The binder covers a patch on the DUF1203 domain-containing protein of Paremcibacter congregatus, where an exposed strand edge lies beside a helix bearing acidic and hydrophobic side chains. None of these binders has been made or tested, and all structures and binding effects are predictions.

Target: MRRQQMSFIFNALDDREFSHLYGLSDAELAAQGVVTRIADSPSFPCRVTLEGARIGERVLLLNHTHLDVNSPYRASYAIYVRDGAKTRRLAPGELPDYLQNAQIALRAFDRKALLVAYQLTPGSDAHDYLDEMLAQPEVAHVDVHFAGPGCYFGRVTRCP

Starting minibinder: VRAQLEAVARREGARLRPWIIFIQRDGDRDRPIPRATVEARDPERARRALADVPDVEVEVRPR

Modelled complex:
């Protein structure tokens, strides 16, 4: 019998994965395959802060392997990281406001990183989908992607 | 299938919870299984109304 509704944590990427890139020149970044942009709209969602970059802010465009495991689902994609970003910590059950008006893909994986459930949803409905997916014991995590461009945004896990 | 679930839920005054595609691994095959949960004031009436919706596993819960 279920004791109570399970809760989850929406995980940003750890800034320590990118801090060696912060403050480097455009040329130094290019040598590592990193492209720089100056944000001219909110459409530069940072995977470390879980927010769109501010207008005029420098952002890094880089390839990130979000599912780096021995699985057919091993995957990487281009992501934005705001220069100098610090990891956003969200409360249990909290979702980033950035998703509220996005169309997203939810991809649930087991402990062997095999796909076990999926759905497309407006971000405004995501909480209920995540609750149902994470209620299944075989689901180890749910990855959130933007539905159109396909890029990784964040990872959802059950609260310990 | 979703449109059918939504139509029945609306007619019964019931709430359709997220419709999710689960992958069931059955021997050497993967089978996508749509599952939905419906919350209804009269669960038995809702179950009868939903019995005709094909190709989806439906769980009915009291509201």

The binder's first strand pairs with the target's strand, Val116 to Leu120, and leans against its helix, Asp128 to Met133. Each mutant is compared with the template, the best design so far. Mutated positions always belong to the binder.

## Mutant 1

Isoleucine 20 goes to tryptophan and arginine 35 to asparagine. Ile20 packs against the target's Tyr129, Glu132 and Met133, while Arg35 only grazes its Gln136. Predicted binding is greatly reduced, and no reliable complex emerges. Tryptophan may be too bulky here, though neither mutation is isolated.

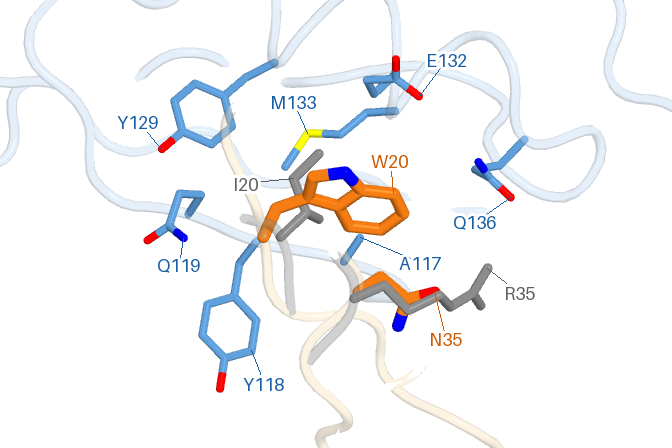
Ile20 to Trp and Arg35 to Asn near Tyr129, Met133 and Gln136, with old side chains gray, new ones orange and target residues blue. Each close-up shows one of several predicted models, with close polar atoms joined by dashes; the text counts only contacts that most of the models share.

## Mutant 2

Phenylalanine 22, resting on the target's Ala117 and Gln136, becomes asparagine. Predicted binding is essentially unchanged. Asn22 hydrogen-bonds to Gln136, perhaps offsetting the lost packing.

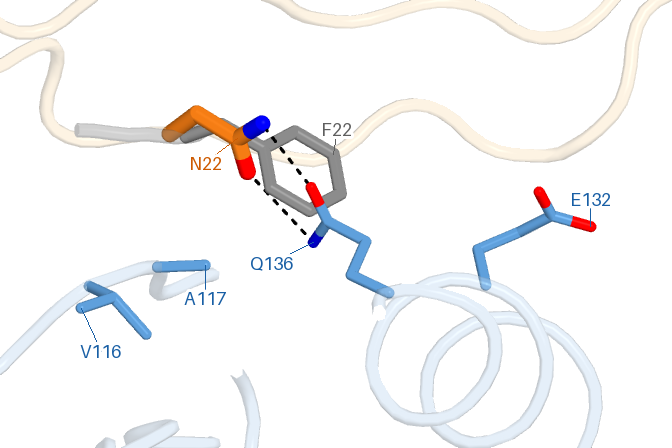
Phe22 to Asn beside Ala117 and Gln136.

## Mutant 3

Isoleucine 21 changes to tryptophan. The isoleucine packs on the target's Tyr118, and their backbones are hydrogen-bonded. The mutant ranks lower, with no dependable pose. A large ring may hinder strand pairing.

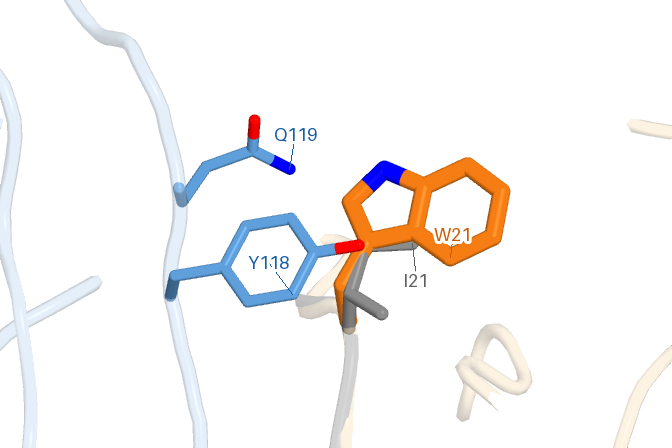
Ile21 to Trp beside Tyr118 and Gln119.

## Mutant 4

Proline 18, which touches the target's Asp128, Tyr129 and Glu132, becomes alanine. The result is a large predicted gain, and this becomes the template. Ala18 packs on Tyr129, while the binder gains a salt bridge from Arg17 to Asp131 and hydrogen bonds from the Trp19 backbone to Tyr129 and from Arg35 to Gln136. A small residue without proline's rigid ring probably lets the strand settle against the helix.

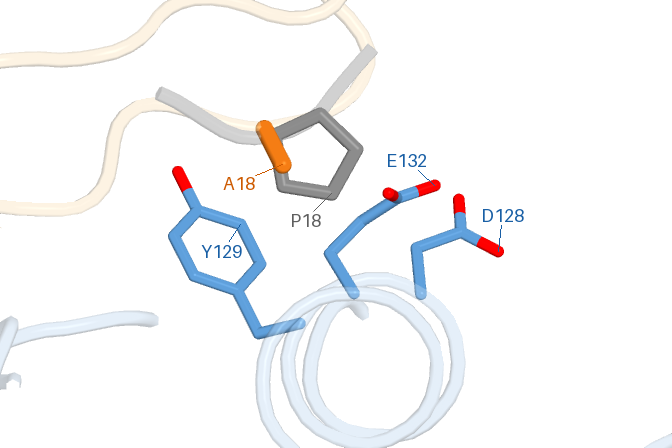
Pro18 to Ala beside Asp128, Tyr129 and Glu132.

## Mutant 5

Isoleucine 21, paired with the target's Tyr118, goes to threonine. The mutant ranks about level with the template. Thr21 keeps both the packing and the backbone bond, plausibly because it shares isoleucine's strand-favoring branched shape.

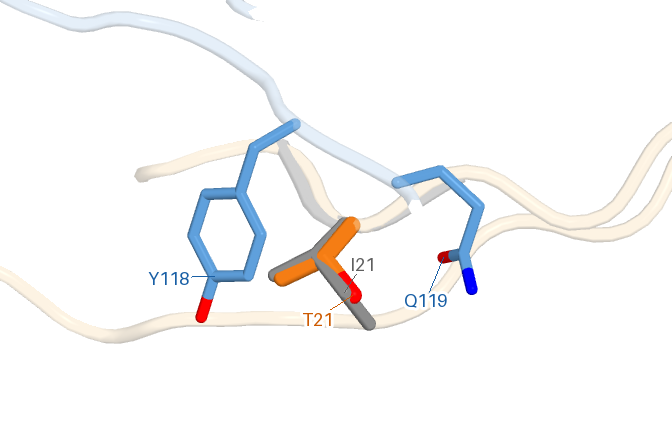
Ile21 to Thr beside Tyr118 and Gln119.

## Mutant 6

Tryptophan 19 becomes asparagine and arginine 35 becomes lysine. The Trp19 backbone hydrogen-bonds to the target's Gln119 and Tyr129, and Arg35 to its Gln136. Predicted binding is improved, and both mutations are carried forward. Asn19 keeps the backbone bonds, while Lys35 makes no lasting contact. Elsewhere, binder Arg2 forms a salt bridge with Asp125, and binder Glu59 no longer crowds the like-charged Glu132. These shifts may help, but neither mutation can be credited alone.

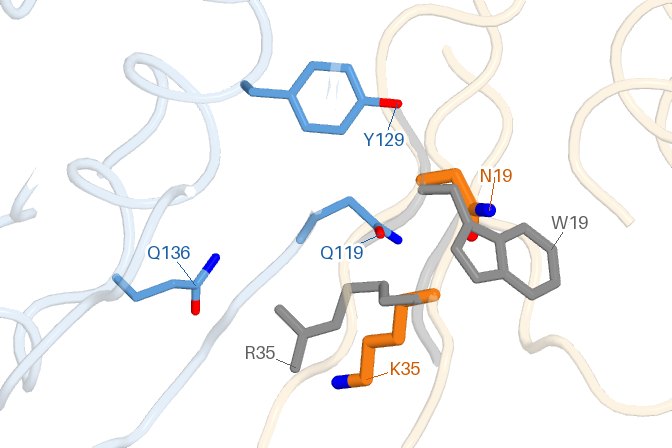
Trp19 to Asn and Arg35 to Lys near Gln119, Tyr129 and Gln136.

## Mutant 7

Arginine 17 changes to glutamate and arginine 61 to isoleucine. Arg17 now forms salt bridges with the target's Asp128, Asp131 and Glu132, and Arg61 with Glu132. A large predicted loss follows, with no trustworthy pose. Removing two positive charges and adding a negative one probably sets the binder against the acidic helix.

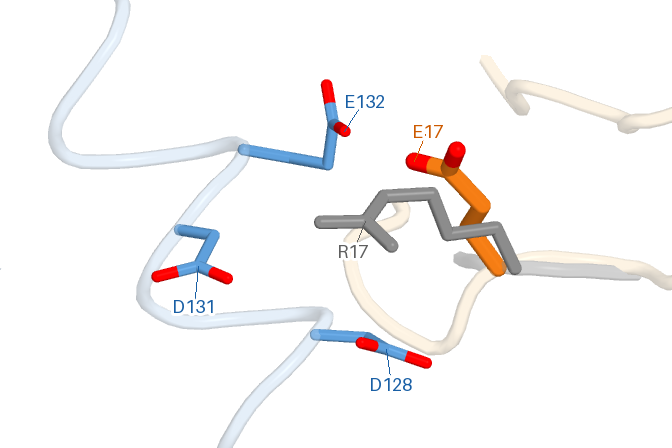
Arg17 to Glu, overlaid on the earlier design's pose, near Asp128, Asp131 and Glu132.

## Mutant 8

Asparagine 19 goes to tyrosine and phenylalanine 22 to tryptophan. Asn19 bonds through its backbone to the target's Gln119 and Tyr129, and Phe22 lies on its Ala117 and Gln136. This is a better predicted binder and the new template. Tyr19 keeps the backbone bonds, and Trp22 extends the packing to Met133 and Val139. Binder Arg2 leaves Asp125 for Gln119 and the Leu120 backbone. The wider ring plausibly covers more hydrophobic surface, although its contribution is not isolated.

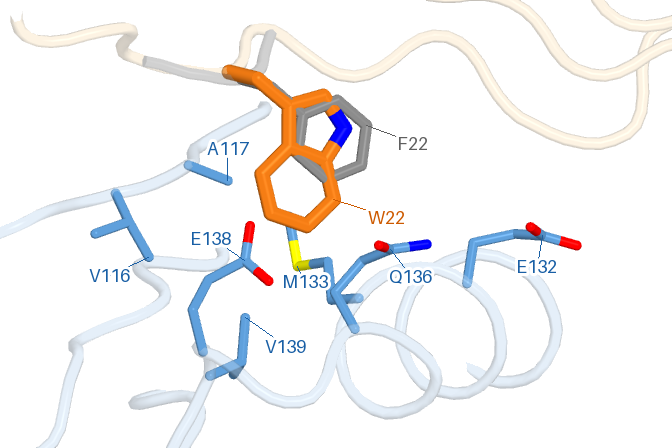
Phe22 to Trp among Ala117, Met133, Gln136 and Val139.

## Mutant 9

Arginine 17 becomes tyrosine and isoleucine 21 becomes threonine. Arg17 engages the three acids of the target's helix, and Ile21 pairs with its Tyr118. The mutant ranks far lower. Tyr17 packs on Asp128 without salt bridges, while Thr21 keeps its contacts. Since threonine was tolerated in an earlier template, the lost charge is the likelier cause.

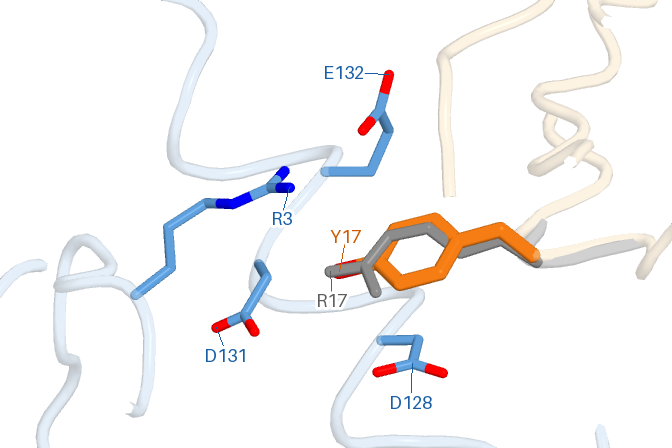
Arg17 to Tyr near the target's Arg3, Asp128, Asp131 and Glu132.

## Mutant 10

Alanine 18, now touching the target's Tyr129 and Glu132, changes to isoleucine. Predicted binding is sharply reduced. Ile18 also reaches Asp128, but binder Arg15 loses its salt bridge to that residue and Arg2 loses some contacts. Like proline, isoleucine seems too large for this spot.

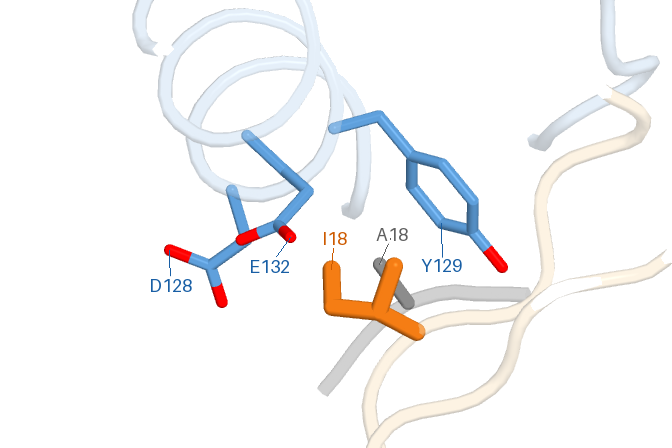
Ala18 to Ile beside Asp128, Tyr129 and Glu132.

## Mutant 11

Arginine 2 goes to alanine and arginine 17 to histidine. Arg2 holds the target's Gln119 and Leu120, and Arg17 its acidic cluster. The mutant is a much poorer predicted binder and finds no convincing pose. Alanine lacks arginine's reach and histidine is mostly uncharged, so either could be responsible.

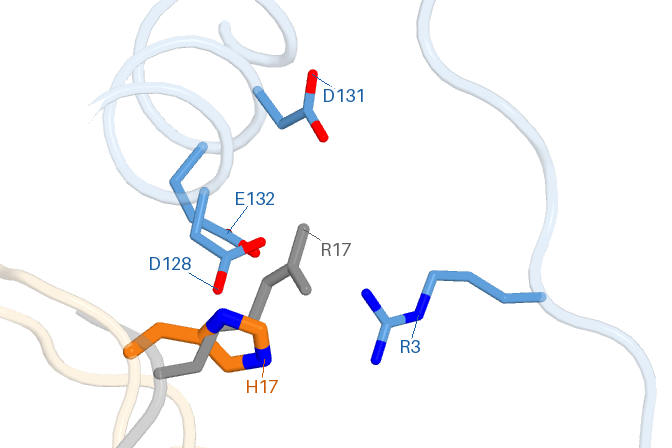
Arg17 to His, overlaid on the earlier design's pose, near the target's Arg3, Asp128, Asp131 and Glu132.

## Mutant 12

Isoleucine 21, opposite the target's Tyr118, becomes proline. The predicted loss is large. Pro21 retains packing and a backbone bond with Tyr118, but binder Arg2 leaves Gln119 and Leu120 for Tyr129. Proline has no amide hydrogen to donate and probably distorts the strand.

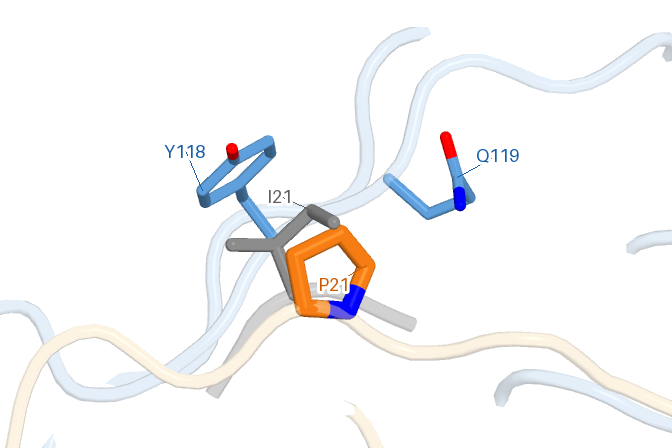
Ile21 to Pro beside Tyr118 and Gln119.

## Mutant 13

Tryptophan 22 changes to phenylalanine and arginine 25 to alanine. Trp22 covers the target's Ala117, Met133, Gln136 and Val139, and Arg25 hydrogen-bonds to its Leu115 backbone. This pair ranks far below the template. Phe22 misses Met133 and Val139, Ala25 makes no steady contact, and binder Arg2 releases Gln119 and Leu120. Both mutations may contribute.

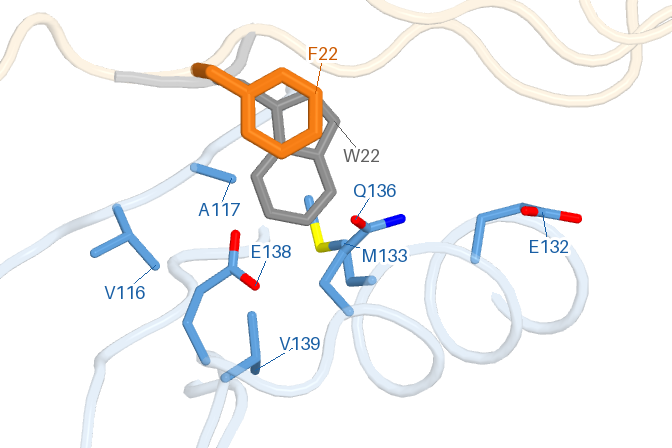
Trp22 to Phe among Ala117, Met133, Gln136 and Val139.

## Mutant 14

Isoleucine 23 becomes valine and glutamate 39 becomes lysine. Ile23 packs on the target's Leu115, Val116 and Tyr118 and pairs with the Val116 backbone, while Glu39 has no steady partner. Predicted binding is much reduced. Val23 keeps the same partners and Lys39 gains none, so their contacts do not explain it. Elsewhere, binder Arg2 again releases Gln119 and Leu120, and Glu59 nears the target's Glu132.

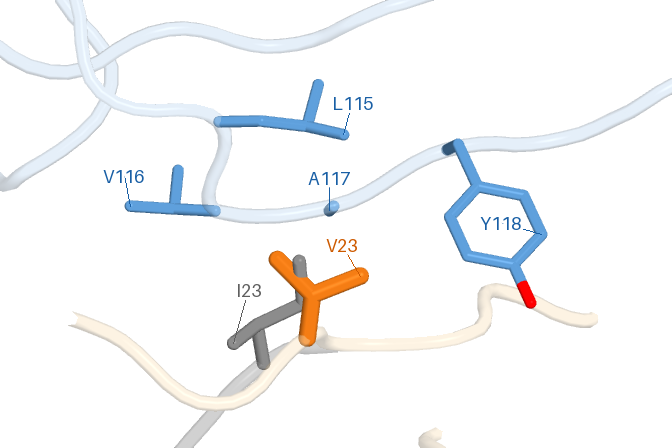
Ile23 to Val beside Leu115, Val116 and Tyr118.

## Mutant 15

Isoleucine 20 goes to valine and arginine 25 to methionine. Ile20 sits on the target's Tyr129 and Met133, and Arg25 bonds to its Leu115 backbone. The outcome is a large predicted loss. Val20 keeps both partners, but Met25 cannot supply the hydrogen bond, and binder Arg2 shifts to Tyr129. Looser packing, the missing bond or both may be at fault.

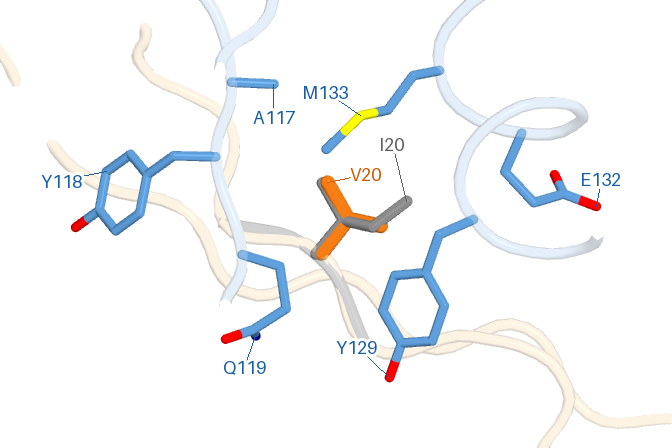
Ile20 to Val beside Tyr129 and Met133.

## Mutant 16

Isoleucine 20 changes to leucine and isoleucine 23 to phenylalanine. The first touches the target's Tyr129 and Met133, the second its Leu115, Val116 and Tyr118. The mutant ranks much lower. Both replacements keep those partners, yet binder Arg25 loses its bond to Leu115 and Arg2 its packing on Gln119. The altered shapes may nudge the strand out of place.

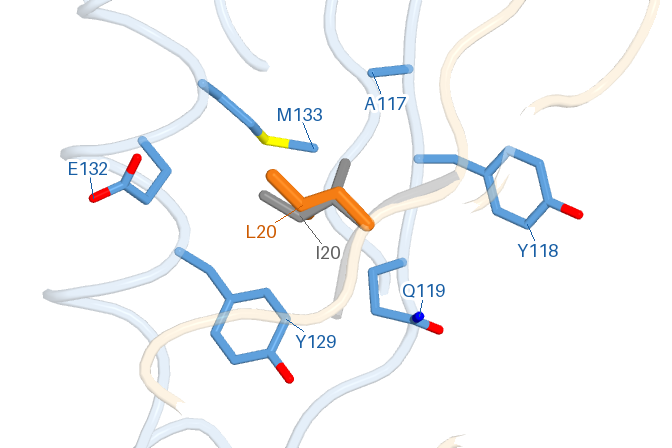
Ile20 to Leu beside Tyr129 and Met133.

## What the target wants

The best design is mutant 8, which ranks far above the start and has a confidently predicted interface. It carries Ala18, Tyr19, Trp22 and Lys35.

Final sequence: VRAQLEAVARREGARLRAYIIWIQRDGDRDRPIPKATVEARDPERARRALADVPDVEVEVRPR

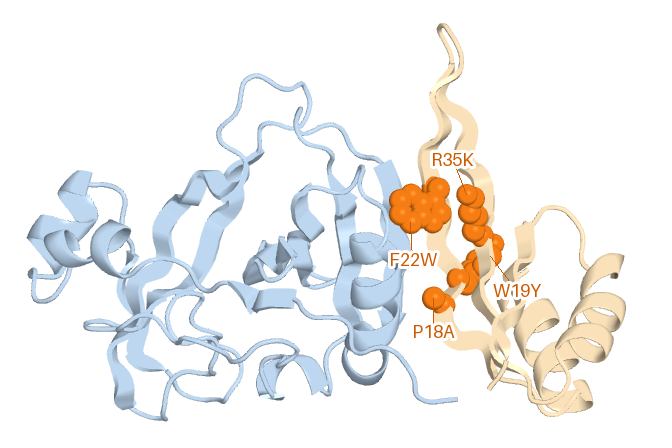
The final complex, with the target pale blue, the binder pale orange and side chains that differ from the start as orange spheres.

The predictions favor a regular binder strand whose backbone bonds to the target's Val116, Tyr118 and Gln119 through positions 23, 21 and 19. Position 19 accepts varied side chains, while 21 suits isoleucine or threonine rather than tryptophan or proline. Position 18 does best with small alanine. Tryptophan at 22 gives the broadest packing, and isoleucine remains the choice at 20 and 23, although these three preferences rest on paired mutations.

Around this core, the predictions favor arginines: 15, 17 and 61 facing the target's acidic helix, 2 reaching its Gln119 and Leu120, and 25 bonding to its Leu115 backbone. They disfavor bulk at 18, proline in this stretch of strand, and loss of positive charge opposite Asp128, Asp131 and Glu132.